Substitutions in a minibinder directed at a Streptomyces DSBA oxidoreductase

The target was a DSBA oxidoreductase from Streptomyces, or possibly one domain of it. Its binding site was largely helical, combining hydrophobic side chains (F58, L113, I114, I119, L120) and acidic ones (E92, D110, D115) with a loop around E52. The starting binder, 83 residues long, met this surface with its first two helices. Nothing was measured in the laboratory; all structures and outcomes were computed.

Target sequence: MSDSSPASDTPVLDVWCELQCPDCRTALEDLRALRARYGDRLEVRLRHFPLEKHKHSFAAAQAAEEAAAQGRLWPYAEAVLARVEELDRRGEPVLVEVARELGLDADEFDTALIDGRHILIVDADQAEGRAIGVTGTPTYVIGGERLDGGRSQEGLRERIEEIVDRLLQGGSS

Starting binder sequence: NKKLSKEEQRSMALRVLNIFMQLNIRKGIELTEEFIEILREINRILAEEGIDKSIEEIEKSKKEYPQYAEKFDVLLEVIREFQ

The two are predicted to dock like this:
């Protein structure tokens, strides 16, 4: 169903990522810059796409959703990716350690992961990604255009900025 | 042959859930909301009551939900690695 409110059309940048993917570390750096540049004029959404080859990617996606529920999605995702080698070695304890270091409710965090609280959100994101042709991470969607970050990162933020700027000009003066 | 501590059971339950979900991702298996709710209850039982009770619940669920038998068999395989 399309948006029926043209005066409130904020561009949406969807990024399919998973938190054991080193290329997604670069993606989140670019997303931080984009959020700083556009503020409320751009909605940036992290979409989960856990990859089969990374043993803890599903757990990390659930953890990111719990961090989001506690108001700290972006710092959490960035911190996990900064420790991706440690996550690969040690697994799920790293996810709870990062939550504690950021001042999140670590007991609630642990419970959410065991409870599978966020399975449906993660599964829905992955299904939507597959439906639009996502096969790897990071993959960006903005203005109806899909941009694959895993093959070439050069100029990608600049291209996203061009699309966002075009959408903002078309939507308002 | 002693029972795991509560913390050890919870850690095992977390690992079981994550391994199972990664296997479904690998196989491209879609999960229904109905199955996910059953899975969450089974994992709660694993975390709170241990392996034997979770296996009993899975076997019961297989009979009640034969459409999910393959998924339950994968879950049993995962859990048995912790026995």
């Amino acid at each position: 169903m399309s948006d029926s409110s043209p005066a409130s059309d904020t561009p949406v940048l969807d990024v399919w990522c998973e938190l054991q993917c080193p290329d997604c570390r670069t993606a989140l750096e670019d997303l931080r810059a984009l959020r700083a540049r556009y503020g409320d004029r751009l909605e940036v959404r992290l979409r989960h796409f856990p990859l089969e080859k990374h043993k803890h990617s599903f757990a990390a996606a659930q953890a990111a959703e719990e961090a989001a529920a506690q108001g700290r999605l972006w710092p959490y995702a960035e911190a996990v990716l900064a420790r991706v080698e440690e996550l690969d070695r040690r697994g799920e304890p790293v996810l709870v350690e990062v939550a504690r270091e950021l001042g999140l409710d670590a007991d609630e965090f642990d419970t959410a992961l065991i409870d599978g609280r966020h399975i449906l959100i993660v599964d829905a994101d992955q299904a939507e990604g597959r439906a639009i042709g996502v096969t790897g991470t990071p993959t960006y969607v903005i203005g109806g255009e899909r941009l694959d970050g895993g093959r070439s990162q050069e100029g990608l933020r600049e291209r996203i900025e061009e699309i966002v700027d075009r959408l903002l000009q078309g939507g308002s003066s | 042959n002693k029972k795991l501590s509560k913390e050890e059971q919870r850690s095992m339950a977390l690992r079981v859930l994550n391994i199972f979900m990664q296997l479904n991702i690998r196989k491209g298996i879609e999960l229904t909301e109905e199955f996910i709710e059953i899975l969450r209850e089974i994992n709660r039982i694993l975390a709170e009551e241990g392996i034997d009770k979770s296996i009993e619940e899975i076997e019961k669920s297989k009979k009640e939900y034969p459409q999910y038998a393959e998924k339950f068999d994968v879950l049993l395989e995962v859990i048995r690695e912790f026995q």

Each mutant was made from, and compared with, the best design up to that point, termed the reference. Binder residues discussed here are all numbered below 50, and target residues from 50 upward.

The first mutant was A13→Y + R26→E, both in helix 1, where A13 had grazed target I114 and R26 had rested against E52. With these substitutions, the binder was predicted to grip the target far worse. Y13 reached I114, G116 and I119 and hydrogen-bonded to the G116 backbone, but the pose shifted and E26 found no lasting partner. The bulky ring may have displaced the helix, or E52 may have repelled the new acid.

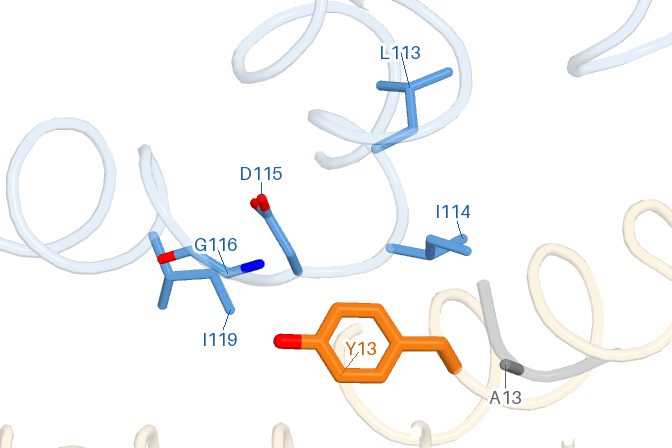
A13→Y near target I114, G116 and I119, with the old binder laid onto the new pose; the old side chain is gray, the new one orange and the target's residues blue. Each close-up shows one of several predicted models, with close polar atoms joined by dashes; the text counts only contacts that most of the models share.

R10→M replaced a helix 1 arginine that had formed a salt bridge with target D110, hydrogen-bonded to T111 and lain against I114. The model suggested that this left affinity much lower than before. M10 retained only I114, implying that a long nonpolar chain could not compensate for the lost polar bonds.

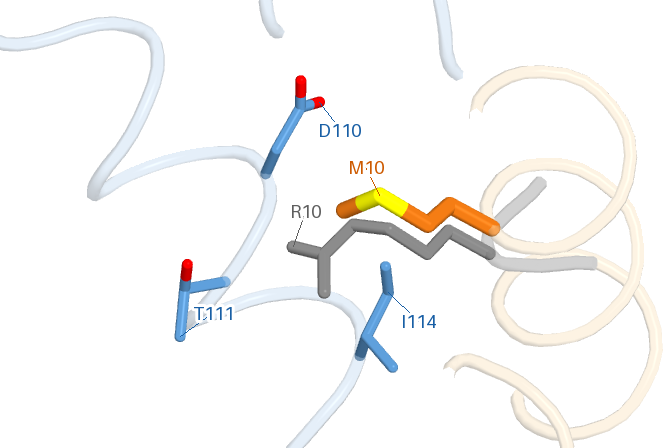
R10→M beside target D110, T111 and I114.

L14→F + M21→Q altered helix 1 residues that had touched target E92 and L113, and F58, respectively. In the prediction, the pair rendered the binder far less sticky toward the target. F14 added A59 and Q21 still met F58, but the pose moved and binder R10 lost T111 and I114. Crowding by the ring and a polar amide beside F58 were both plausible causes.

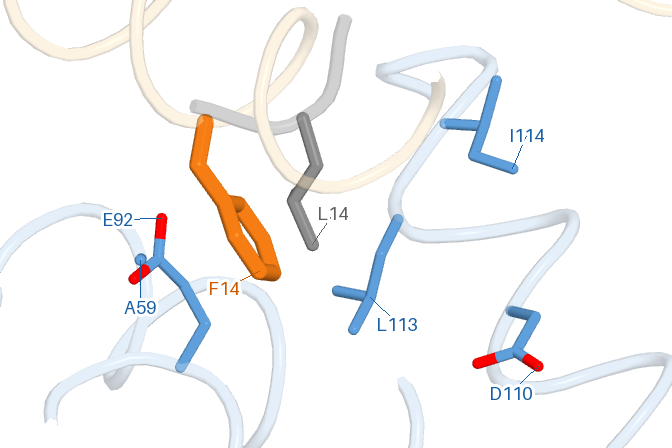
L14→F among target A59, E92, L113 and I114.

N18→I exchanged a helix 1 asparagine that had contacted target A59 and E92, hydrogen-bonding to the latter. This binder was computed to underperform the reference by a wide margin. I18 touched the same two residues but could not donate a hydrogen bond, and binder Q22 lost its bond to S57. The position apparently needed a polar group.

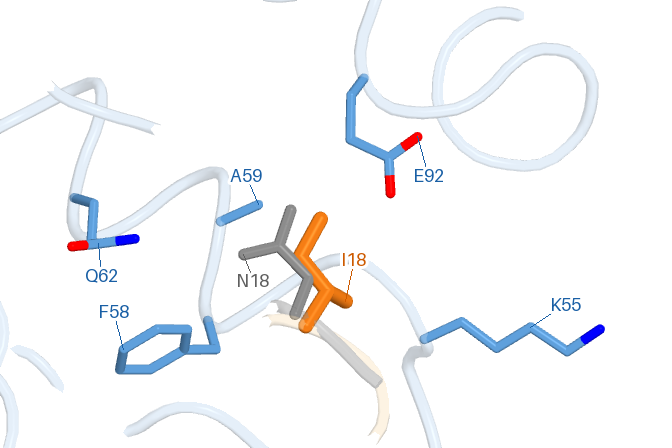
N18→I near target A59 and E92.

R10→I returned to the arginine that engaged target D110, T111 and I114. Placed in the reference, it shifted predicted binding sharply in the unfavorable direction. I10 lay against D110, L113 and I114 without a salt bridge, and binder N18 and Q22 also lost hydrogen bonds. As with methionine, nonpolar contact seemed a poor exchange for charge.

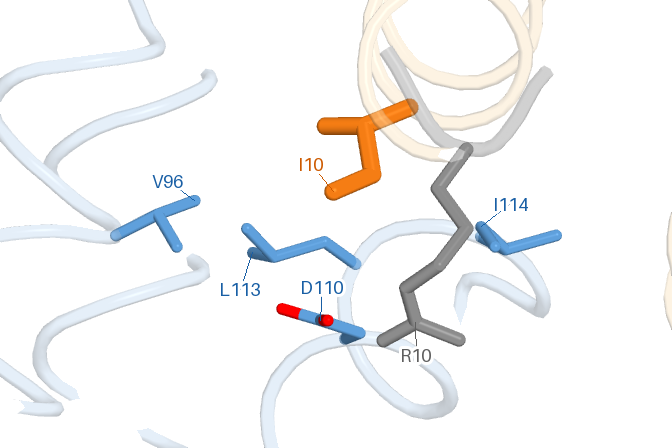
R10→I near target D110, L113 and I114, with the old binder laid onto the new pose.

L14→F + L17→F replaced two helix 1 leucines, the first adjoining target E92 and L113 and the second I119. The mutant's modelled affinity came out far behind that of the reference. No reliable placement was obtained, so new contacts could not be read. Two rings a turn apart may have been too large for the space.

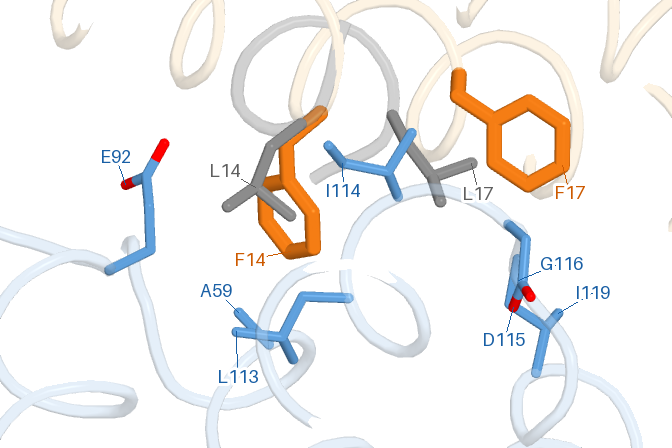
L14→F + L17→F with target E92, L113, I114 and I119.

L17→K + I25→M changed the leucine beside target I119 and a helix 1 isoleucine set among P50, E52, F58 and Q126. The binder was expected to hold the target far less well, and its position was again uncertain. Burying a lysine near hydrophobic residues would be costly, although a contribution from the more flexible M25 could not be excluded.

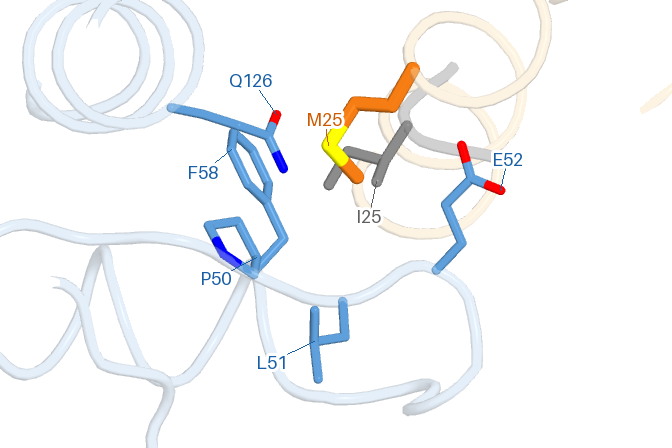
I25→M with target P50, E52, F58 and Q126.

Q22→E + L39→H involved both helices. Q22 had touched target K55 and F58 and hydrogen-bonded to S57 and the backbone of L51, H54 and F58, whereas L39 had only brushed I119. The model put affinity far lower than before. Neither new residue kept a stable contact. Glutamate cannot donate hydrogen bonds to backbone carbonyls, and its charge may have been unwelcome near E52, though H39 could have shared the blame.

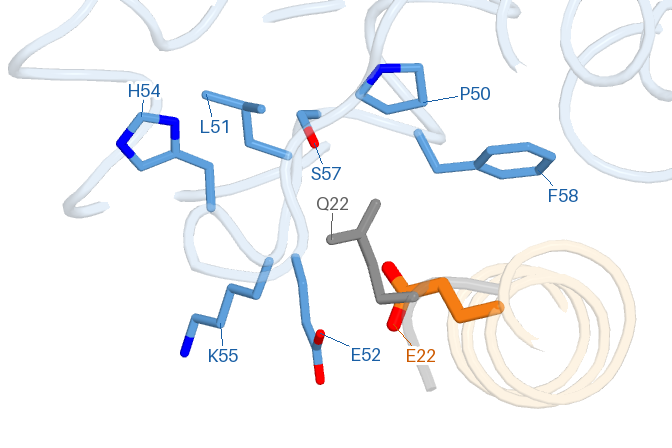
Q22→E beside target L51, E52, H54, S57 and F58.

L14→I substituted an isomer for the leucine touching target E92 and L113. It made the binder stickier toward the target in the prediction, and the mutant became the reference. I14 kept both contacts and added I114, while binder A47 also reached I114 and R40 gained a hydrogen bond to the R117 backbone. Branching nearer the backbone probably fitted this patch more closely, outweighing the loss of the R10 bond to T111 and a looser fit of L17 against I119.

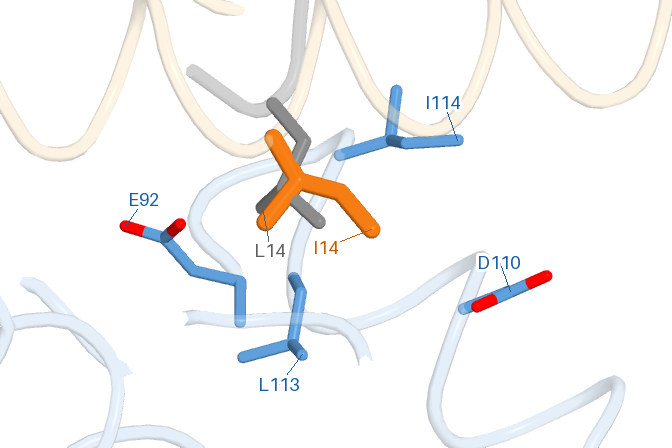
L14→I among target E92, L113 and I114.

L17→A + R44→K changed two lightly engaged residues: L17 had skimmed target Q62, L113 to G116 and I119, and R44, in helix 2, had skimmed I114 and D115. The mutant was predicted to fall well short of the new reference. K44 behaved much like the arginine, whereas A17 lost contact. This suggested, without isolating the cause, that leucine had filled useful space.

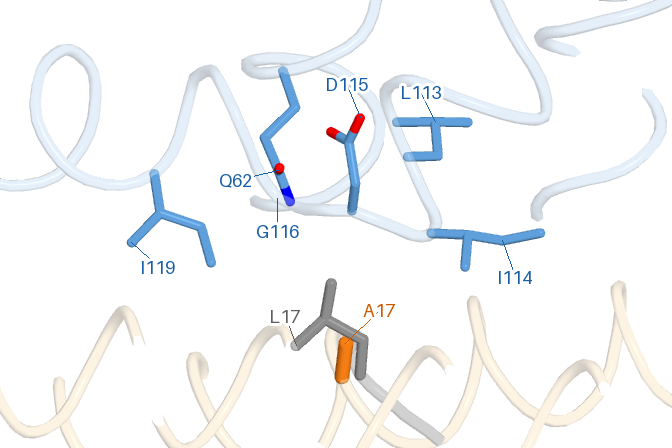
L17→A facing target Q62, L113, I114 and I119.

R10→K kept a positive charge where arginine had paired with target D110 and touched I114. It shifted computed binding unfavorably. K10 retained I114 but formed no salt bridge, and binder E7 came close to the like-charged D110. Charge alone seemed insufficient, perhaps because lysine lacked the reach and broad hydrogen-bonding head of arginine.

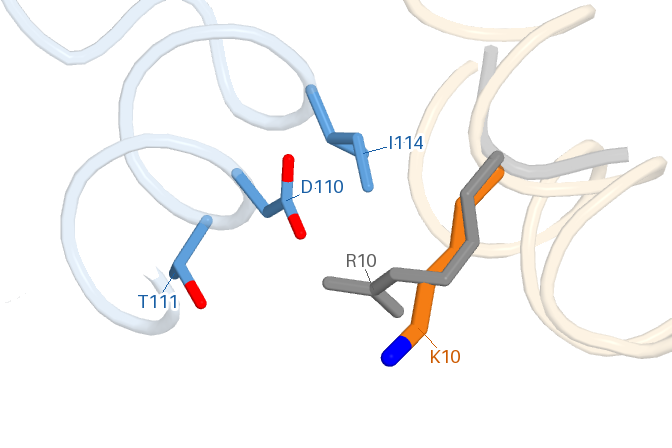
R10→K beside target D110, T111 and I114.

R40→M replaced a helix 2 arginine that had lain along target D115 and hydrogen-bonded to the backbone of D115, G116 and R117. Predicted affinity came out behind that of the reference. M40 merely touched G116, and its inability to donate hydrogen bonds to this backbone was the likely cost.

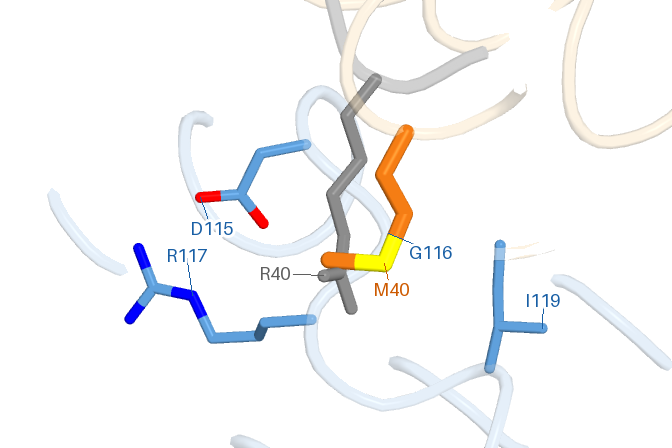
R40→M beside target D115, G116 and R117.

R10→Q + R40→L exchanged both arginines, one paired with target D110 and the other bonded to the backbone from D115 to R117. The modelled grip was far weaker, and no dependable pose emerged. This agreed with the single substitutions, which had suggested that each arginine served as an anchor.

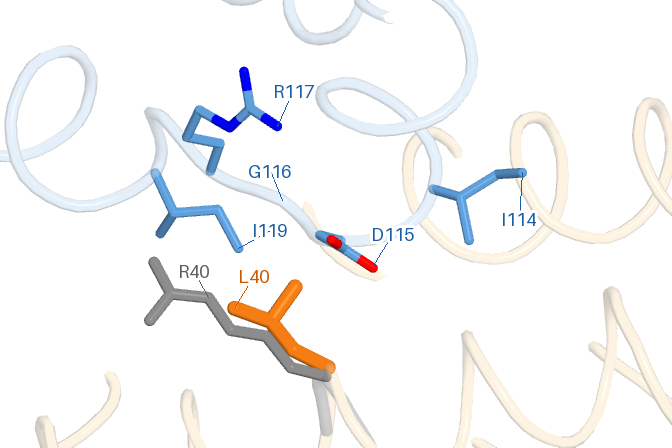
R40→L near target D115, G116 and R117, with the mutant laid onto the earlier design's pose.

S11→I + Q22→M altered two helix 1 residues. S11 had made no lasting contact, while Q22 had touched target K55 and F58 and bonded to the backbone of L51, H54 and F58. The model indicated higher affinity than before, and both substitutions entered the reference. I11 reached P93 and V96, M22 settled against E52, S57 and F58, and binder R10 gained a salt bridge with D107. Added hydrophobic contact may have outweighed the lost hydrogen bonds, but neither substitution could be credited alone.

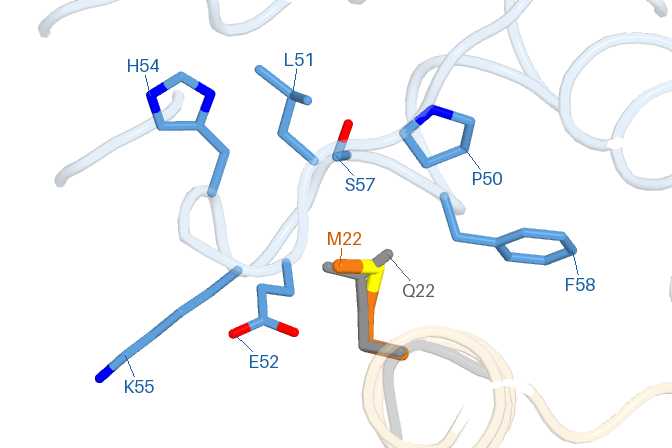
Q22→M beside target E52, S57 and F58.

M21→Q + I36→L changed a helix 1 methionine touching target F58 and I119 and a helix 2 isoleucine touching I119 and L120. The pair was predicted to render the binder less sticky. Both residues kept these partners, and Q21 added hydrogen bonds to Q62 and D123, but binder N18 and M22 lost contacts. The new bonds may not have repaid the cost of burying an amide, or L36 may have fitted less well.

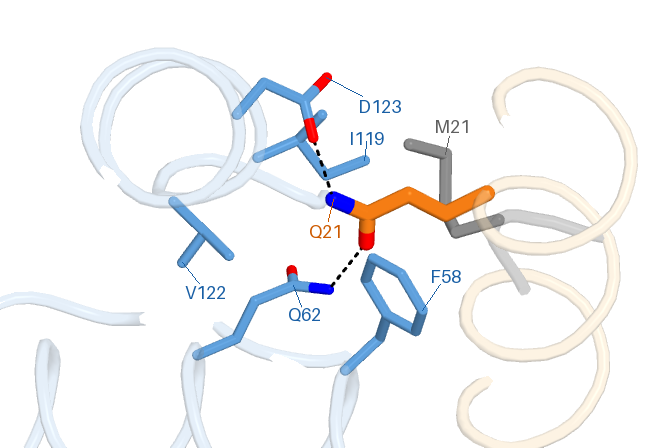
M21→Q among target F58, Q62, I119 and D123.

E30→P fell in the loop after helix 1, at a residue with no persistent target contact. The mutant underperformed the reference in the computed comparison. P30 made no stable contact either, while binder N18 lost H56 and M22 lost S57. Direct contacts did not explain the result, although proline may have constrained the loop.

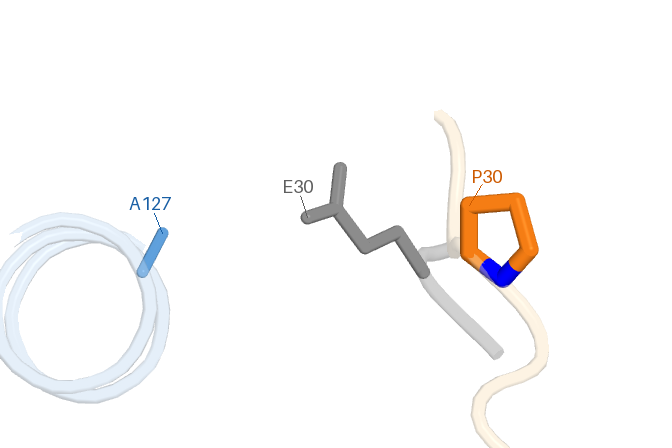
E30→P with target A127.

R15→T + I19→L changed two helix 1 residues, of which R15 had formed a salt bridge with target E92 and I19 had no regular partner. Together they left predicted binding about where it was, and the reference was retained. T15 touched and hydrogen-bonded to E92, perhaps standing in for the salt bridge, while L19 remained unengaged.

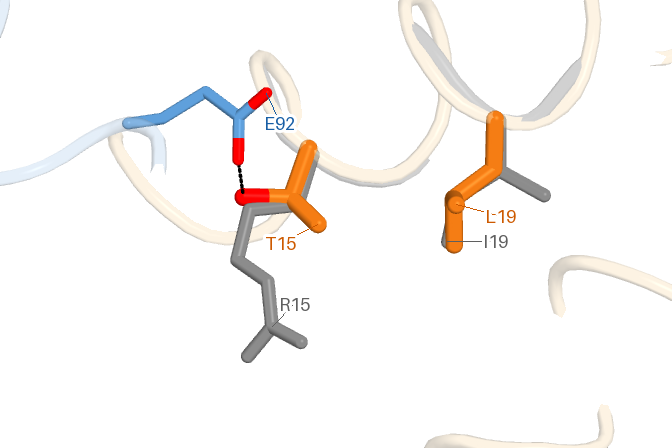
R15→T + I19→L with target E92.

The best design overall therefore carried S11→I + L14→I + Q22→M. Its interface was modelled with confidence, and it was predicted to bind far better than the starting binder.

Final binder sequence: NKKLSKEEQRIMAIRVLNIFMMLNIRKGIELTEEFIEILREINRILAEEGIDKSIEEIEKSKKEYPQYAEKFDVLLEVIREFQ

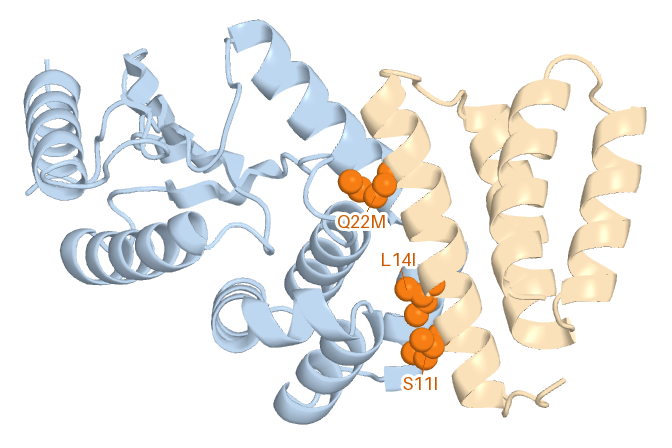
The whole final complex, with the target pale blue, the binder pale orange and the side chains that differ from the start as orange spheres.

Taken together, the predictions favored a hydrophobic face on helix 1 secured by a few specific polar groups. They favored arginine at binder position 10, near target D107 and D110, arginine at 40 for the backbone from D115 to R117, and asparagine at 18 for E92. Among nonpolar residues, isoleucine was preferred at 14, against L113 and I114, and isoleucine at 11, against P93 and V96, was favored jointly with methionine at 22, against F58. Leucine at 17, methionine at 21 and isoleucine at 25 and 36 covered F58, I119 and L120, although these were tested only in paired substitutions. Positions 15 and 19 appeared more tolerant.

The predictions argued against replacing the arginines at 10 and 40, removing the hydrogen bond at 18, or placing proline at 30. Less directly, they disfavored aromatic rings at 13, 14 and 17, lysine or alanine at 17, glutamine at 21, and acids at 22 or 26 near target E52.